# Fitting a minibinder to an Enterococcus MGA domain

A tyrosine sits near the end of the target chain, its ring offering both a broad surface to lean on and a polar tip. It belongs to an Enterococcus M protein trans-acting positive regulator (MGA) HTH domain-containing protein, and our sequence may cover just one domain.

Target: MNVKGKRMMLDNLLESKVRNKVLIFMILFNNNVLHLDKMSTYLNISDVYLKYLVTELNQLLQGKARIQFQKNKHLKLIMAKNVNYLEIIHQIYGESIIL

Starting binder, 82 residues: QQEEEEEIARSLTFAQIEELVDPFRELYRFVSRGRASGKMSPEEIKEELKALAREFVARFKEKLDRKMLRLFGDFLKRLIDQ

Predicted complex (target, then binder):
Amino acid sequence: MNVKGKRMMLDNLLESKVRNKVLIFMILFNNNVLHLDKMSTYLNISDVYLKYLVTELNQLLQGKARIQFQKNKHLKLIMAKNVNYLEIIHQIYGESIIL
Amino acid sequence: QQEEEEEIARSLTFAQIEELVDPFRELYRFVSRGRASGKMSPEEIKEELKALAREFVARFKEKLDRKMLRLFGDFLKRLIDQ
């Protein structure tokens, strides 16, 4: 109860896009390569929307990480040398506060 | 430390990842809003962030295993140190 009283609530609609981006990154970091359909099914989003989110992630993370679209509908995460896992998560959340 | 942290992150199940995402978001949002408001000093933000983190750990202790607690702690430390 007290935790809810201290938090600053944001609309679920604005938060779901950023939440999905963090999930995409964390799952691909965990698996390294994953079939696109498995990711979209897990997140309960369309393949088209998933590709859109991956494109935005690649723009955001330029120089630090990149998600490649590989043959046979696989996604592969490539991280730059010396880039911290949690730093990327922080950067993705930073996108949500641009406004 | 980073190598151990990444090894833990790679070992998580999808369910464990989902359990971490929401607490990570809440901690990040608290710090971001506190800094942007101009109403809290860095020390006040740090202390309130620690208090919020303790409440998350207490609330979810039966769901958080040792690996998840390690990543949660490392995430918190990065928020405090930034």

That tyrosine is the target's Tyr93, and the binder's helices 2 and 4 gather around it, while helix 1 lies against the target's Phe29. All structures here are modelled, and all binding effects are predicted from them rather than measured. Each trial edits the reference, meaning the best design so far.

## 1. I17M

Introducing I17M raises the binder's predicted affinity. In helix 2, the new methionine meets the same target residues as the isoleucine: Met26, Ile27 and Asn30. Its longer, unbranched side chain may settle more easily into this largely hydrophobic patch.

Farther along, the binder's Arg25 no longer sits close to the like-charged target Arg19, though its Tyr28 loses a hydrogen bond and its Arg29 leaves the target's Glu15. I17M joins the reference.

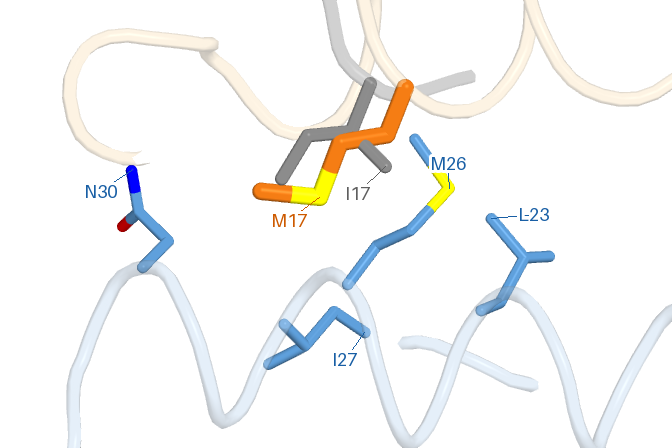
I17M beside target Leu23, Met26, Ile27 and Asn30, with the old side chain gray, the new one orange and target residues blue. Dashes in these pictures mark polar contacts in a single prediction; some don't hold up in repeat predictions, and the text doesn't count them.

## 2. R29K

Should the binder carry R29K, its affinity is expected to hold steady. Arg29, in helix 2, has no consistent partner in this reference, and lysine only grazes the target's Ile97. Exchanging one long, positive side chain for another seems to matter little here. Arginine stays.

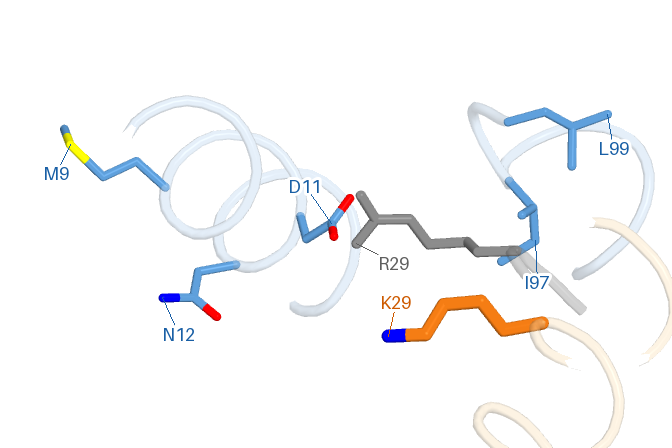
R29K with target Met9, Asp11, Asn12, Ile97 and Leu99.

## 3. E5M

With E5M introduced, computed affinity is essentially unchanged. Glu5, in helix 1, hydrogen-bonds to the target's Asn84 and rests against its Leu86. Methionine gives up the bond but lies against both Tyr85 and Leu86, while the binder's Arg78 also loses its bond to Asn84. Hydrophobic contact may offset the polar losses. The edit is not kept.

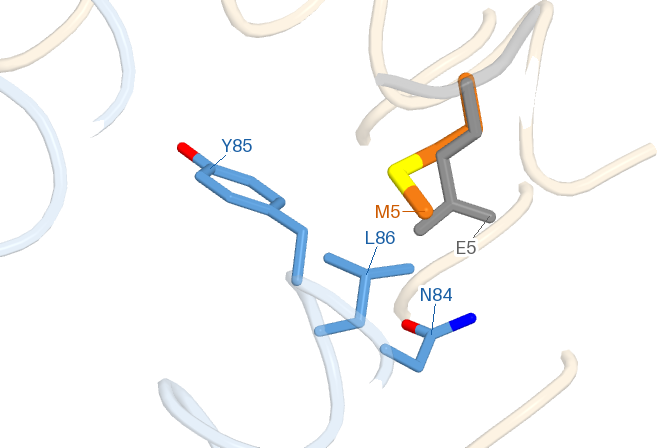
E5M with target Asn84, Tyr85 and Leu86.

## 4. R59E

With R59E, predicted binding holds steady. Neither arginine nor glutamate at this helix 3 position engages the target consistently, which probably explains why a full charge reversal passes unnoticed. The reference is unchanged.

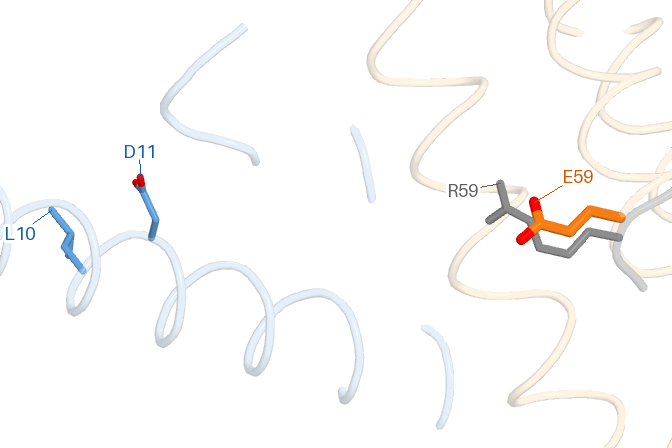
R59E with target Leu10 and Asp11.

## 5. E5K

Versus the reference, E5K is predicted to bind far worse. Lysine keeps neither glutamate's hydrogen bond to the target's Asn84 nor its contact with Leu86, and the binder's Arg78 again lets go of Asn84.

Methionine loses the same bonds without penalty, so the likely difference is that lysine supplies nothing in return. Its positive charge may also sit badly near Arg78. Glu5 stays.

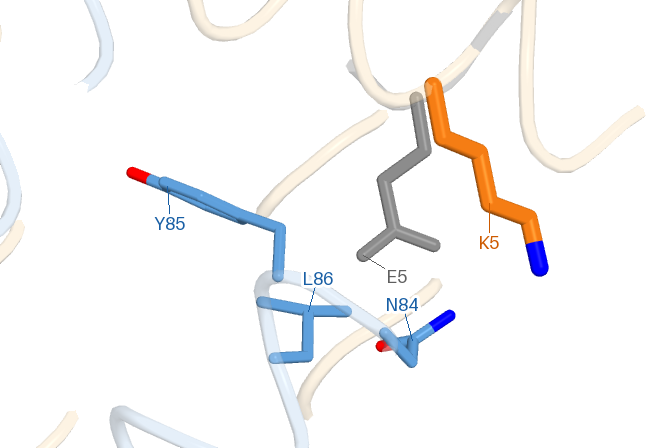
E5K with target Asn84, Tyr85 and Leu86.

## 6. F30D

Introducing F30D sharply lowers predicted affinity. Neither side chain at this helix 2 position makes lasting contact with the target, so the contacts don't explain the drop. Aspartate is a poor helix former, and putting it in place of a large hydrophobic ring may unsettle the binder itself. The edit is dropped.

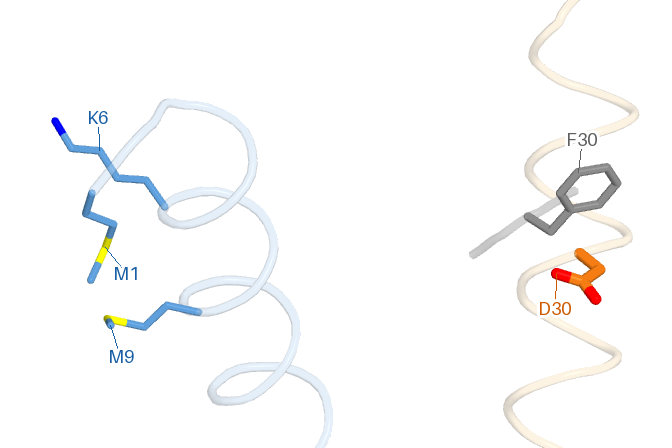
F30D with target Met1, Lys6 and Met9.

## 7. E26M

Should the binder carry E26M, its modelled affinity stays about level. Its position 26 is in helix 2, but neither glutamate nor methionine finds a regular partner on the target. Both suit a helix, so there is probably little to gain or lose. The reference keeps glutamate.

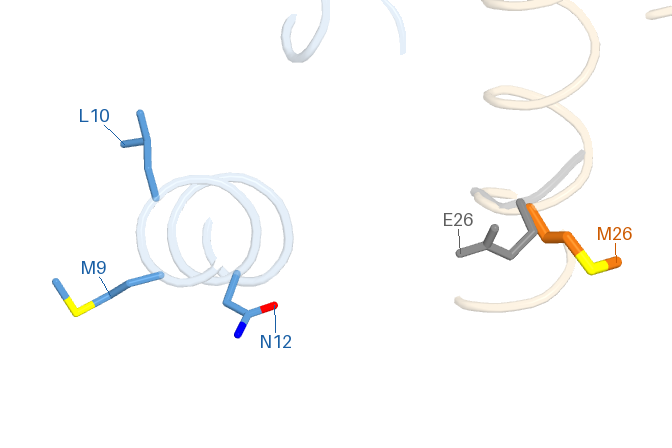
E26M with target Met9, Leu10 and Asn12.

## 8. R10A/E55D/R59L

With R10A/E55D/R59L introduced, predicted affinity falls steeply. Arg10, in helix 1, lies against the target's Phe29 and hydrogen-bonds to that residue's backbone. Alanine still touches Phe29 and keeps the main-chain bond to the target's Asn30, but cannot make the side-chain bond.

The binder's positions 55 and 59, in helix 3, stay clear of the target throughout. R10A is thus the natural suspect, but this trial cannot separate the edits. None is kept.

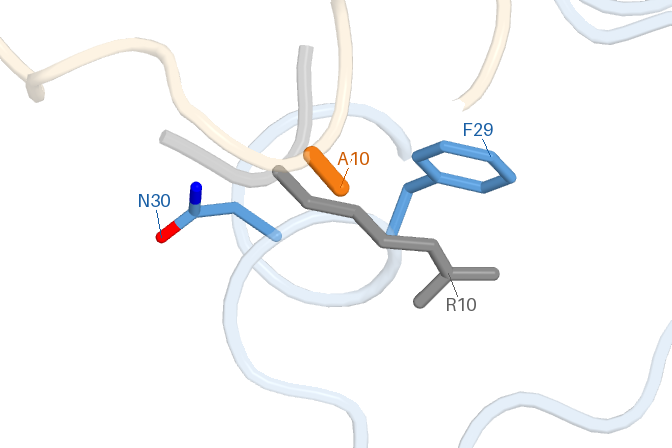
R10A with target Phe29 and Asn30.

## 9. L12N

With L12N, predicted binding weakens greatly. Leu12 lies in the loop between the binder's first two helices, where its backbone hydrogen-bonds to the target's Asn30. The asparagine variant cannot be placed reliably on the target, so its contacts are unknown. Perhaps the hydrophobic leucine holds the loop in shape. It stays.

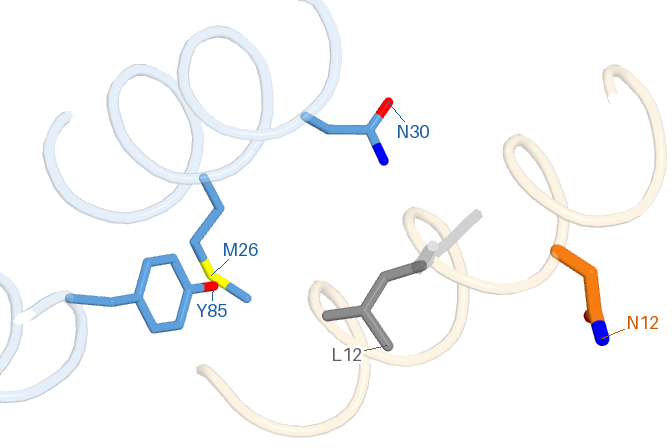
L12N, laid onto the earlier design's pose, with target Met26, Asn30 and Tyr85.

## 10. E6M

Versus the reference, E6M binds worse in the prediction. Glutamate and methionine both rest against the target's Phe29 from helix 1, so the contacts offer no explanation. A greasier side chain beside an aromatic ring is no guarantee of a gain. Glu6 is retained.

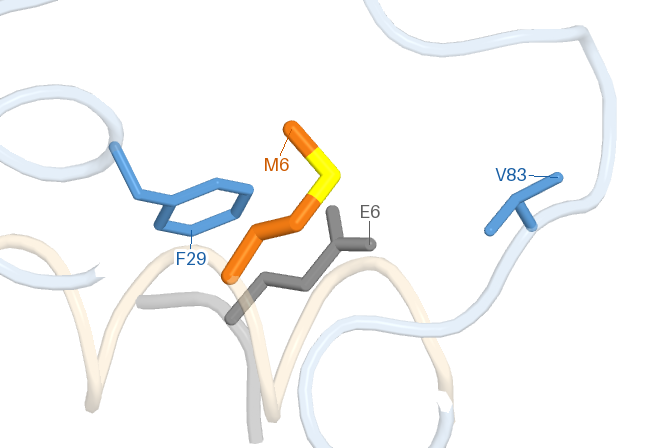
E6M with target Phe29 and Val83.

## 11. R25Q

Introducing R25Q raises the binder's computed affinity. Arg25, in helix 2, leans on the target's Tyr93. Glutamine keeps that contact, reaches the target's Glu15 and hydrogen-bonds to its backbone. Elsewhere, the binder's Val21 meets the target's Met26, and its Phe75 gains a backbone bond to the target's His90.

A shorter, neutral side chain that can still hydrogen-bond plausibly suits a spot near the target's positive Arg19. R25Q is carried forward alongside I17M.

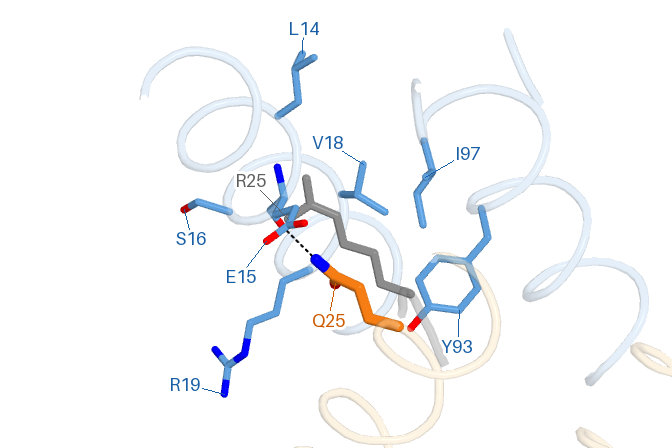
R25Q with target residues including Glu15, Arg19, Tyr93 and Ile97.

## 12. L12F

Should the binder carry L12F, its affinity is expected to fall. The loop's backbone bond to the target's Asn30 survives, and the binder's Leu71 even gains contact with the target's Tyr85 and Leu86, so the contacts don't account for the loss. Since polar asparagine and bulky phenylalanine both fare worse, leucine's shape may matter as well as its hydrophobicity. Leu12 stays.

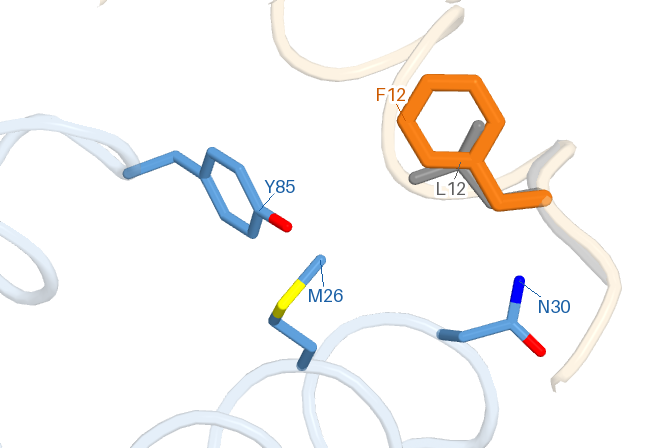
L12F with target Met26, Asn30 and Tyr85.

## 13. F75Y

With F75Y introduced, predicted affinity holds steady. Phe75, in helix 4, nestles against the target's Ile89, His90 and Tyr93, with a backbone bond to His90. Tyrosine exchanges Ile89 for Leu86 and bonds to His90 through its side chain, while the binder's Leu79 slips off that histidine. Either ring appears to serve, and phenylalanine remains.

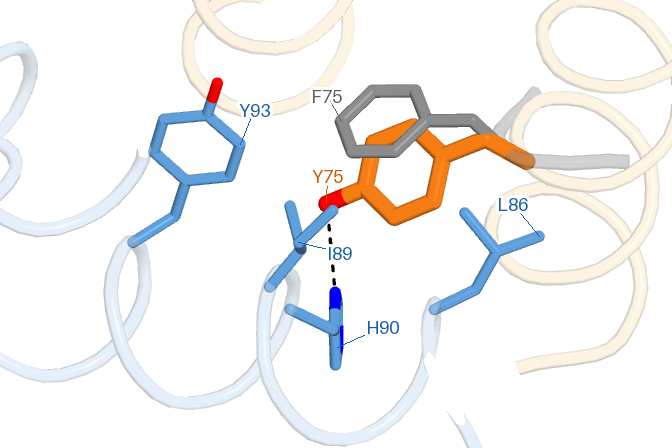
F75Y with target Leu86, Ile89, His90 and Tyr93.

## 14. R10F

With R10F, modelled binding weakens. Phenylalanine spreads across the target's Met26, Phe29, Asn30 and Tyr85, but loses arginine's hydrogen bonds to the Phe29 backbone and to Asn30. Also in helix 1, the binder's Glu5 and Ala9 lose touch with the target's Leu86 and Tyr85, respectively.

This edit isolates position 10, and suggests that broader contact cannot replace arginine's polar anchoring. Arg10 stays.

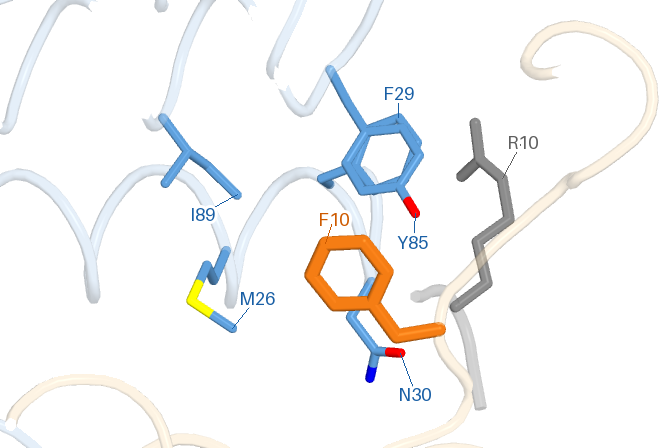
R10F with target Met26, Phe29, Asn30, Tyr85 and Ile89.

## 15. R10E/R29N/R78Q

Versus the reference, R10E/R29N/R78Q is predicted to bind far worse. Glutamate at binder position 10 disengages from the target, and neighboring Glu5 and Glu6 lose their contacts too. The binder's Arg29 forms a salt bridge with the target's Glu15 in this reference, but asparagine merely brushes that residue.

In helix 4, Arg78 bonds to the target's Asn84 and touches Leu86 and His90, whereas glutamine retains only Leu86. Any of these losses could contribute, and all three arginines stay.

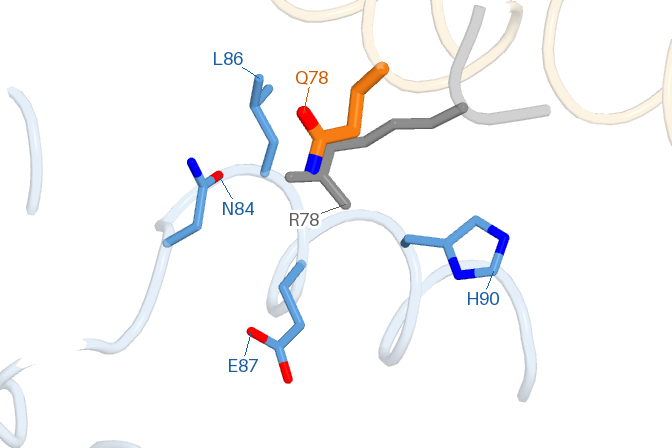
R78Q with target Asn84, Leu86, Glu87 and His90.

## 16. F24M/R33Y/A36R

Introducing F24M/R33Y/A36R raises predicted affinity. All three edits lie in helix 2. Met24 keeps phenylalanine's contact with the target's Tyr93 but gives up Ile89. Where Arg33 only skims the target's Leu99, Tyr33 lies against Ile97 and hydrogen-bonds to the Ile98 backbone. Arg36 trades alanine's contact with Leu99 for a faint touch along the same tail.

The binder's Tyr28 and Arg29 also gain bonds to the target backbone, at His90 and Ser96, while its Gln25 loses the one to Glu15. A firmer hold on the tail is a plausible cause, though no single edit can be credited. All three join the reference.

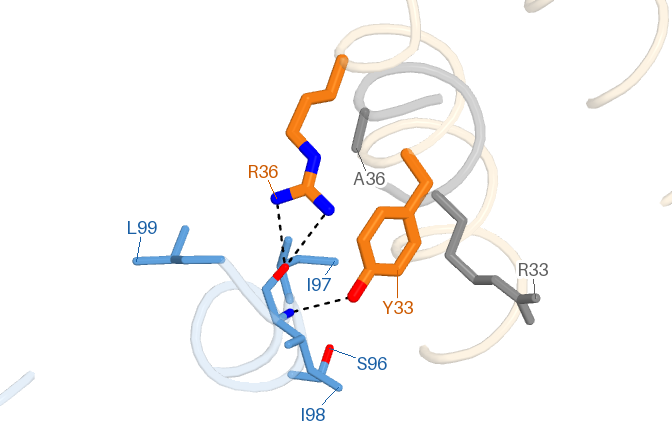
R33Y/A36R with target Ser96, Ile97, Ile98 and Leu99.

## 17. F14L

Should the binder carry F14L, its affinity is predicted to fall. At the start of helix 2, both side chains touch the target's Ile27 and Tyr42, but leucine may fill the space less well than a ring. The binder's Glu18 also loses its salt bridge to the target's Arg19, and its Arg29 loses the bond to the target's Ser96. Phe14 stays.

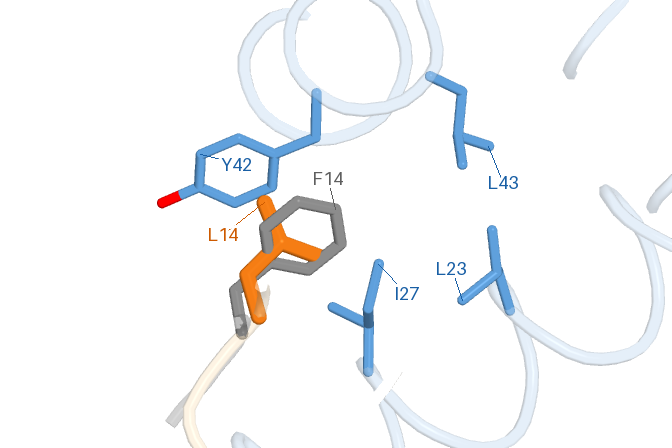
F14L with target Leu23, Ile27, Tyr42 and Leu43.

## What this target wants

The best design, from trial 16, carries I17M/F24M/R25Q/R33Y/A36R and is predicted to bind far better than the starting one.

Final binder: QQEEEEEIARSLTFAQMEELVDPMQELYRFVSYGRRSGKMSPEEIKEELKALAREFVARFKEKLDRKMLRLFGDFLKRLIDQ

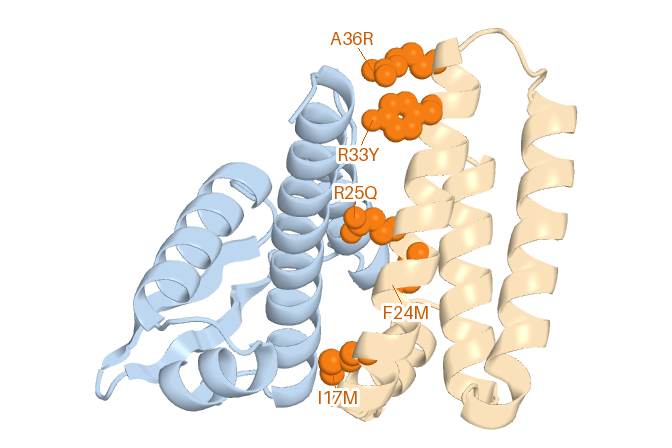
The final complex, with the target pale blue, the binder pale orange and side chains that differ from the start as orange spheres.

The predictions favor hydrophobic side chains along helix 2: a ring at binder position 14 against the target's Ile27 and Tyr42, and methionine at 17 against its Met26 and Ile27. Around the target's Tyr93, they favor neutral glutamine at binder position 25 and accept either phenylalanine or tyrosine at 75. The binder's Met24, Tyr33 and Arg36 are favored as a set, with Tyr33 gripping the target's tail.

Polar contacts frame this core. The binder's Arg10 bonds to the target's Phe29 backbone, its Glu5 and Arg78 to Asn84, and its Glu18 and Asp22 pair with Arg19, though of these only positions 5 and 10 are tested alone. Binder position 5 also tolerates methionine.

The predictions argue against lysine at binder position 5, methionine at 6, replacing Arg10, and asparagine or phenylalanine in place of Leu12. They also warn against aspartate in place of the binder's Phe30, a residue that seems to matter even without a steady hold on the target.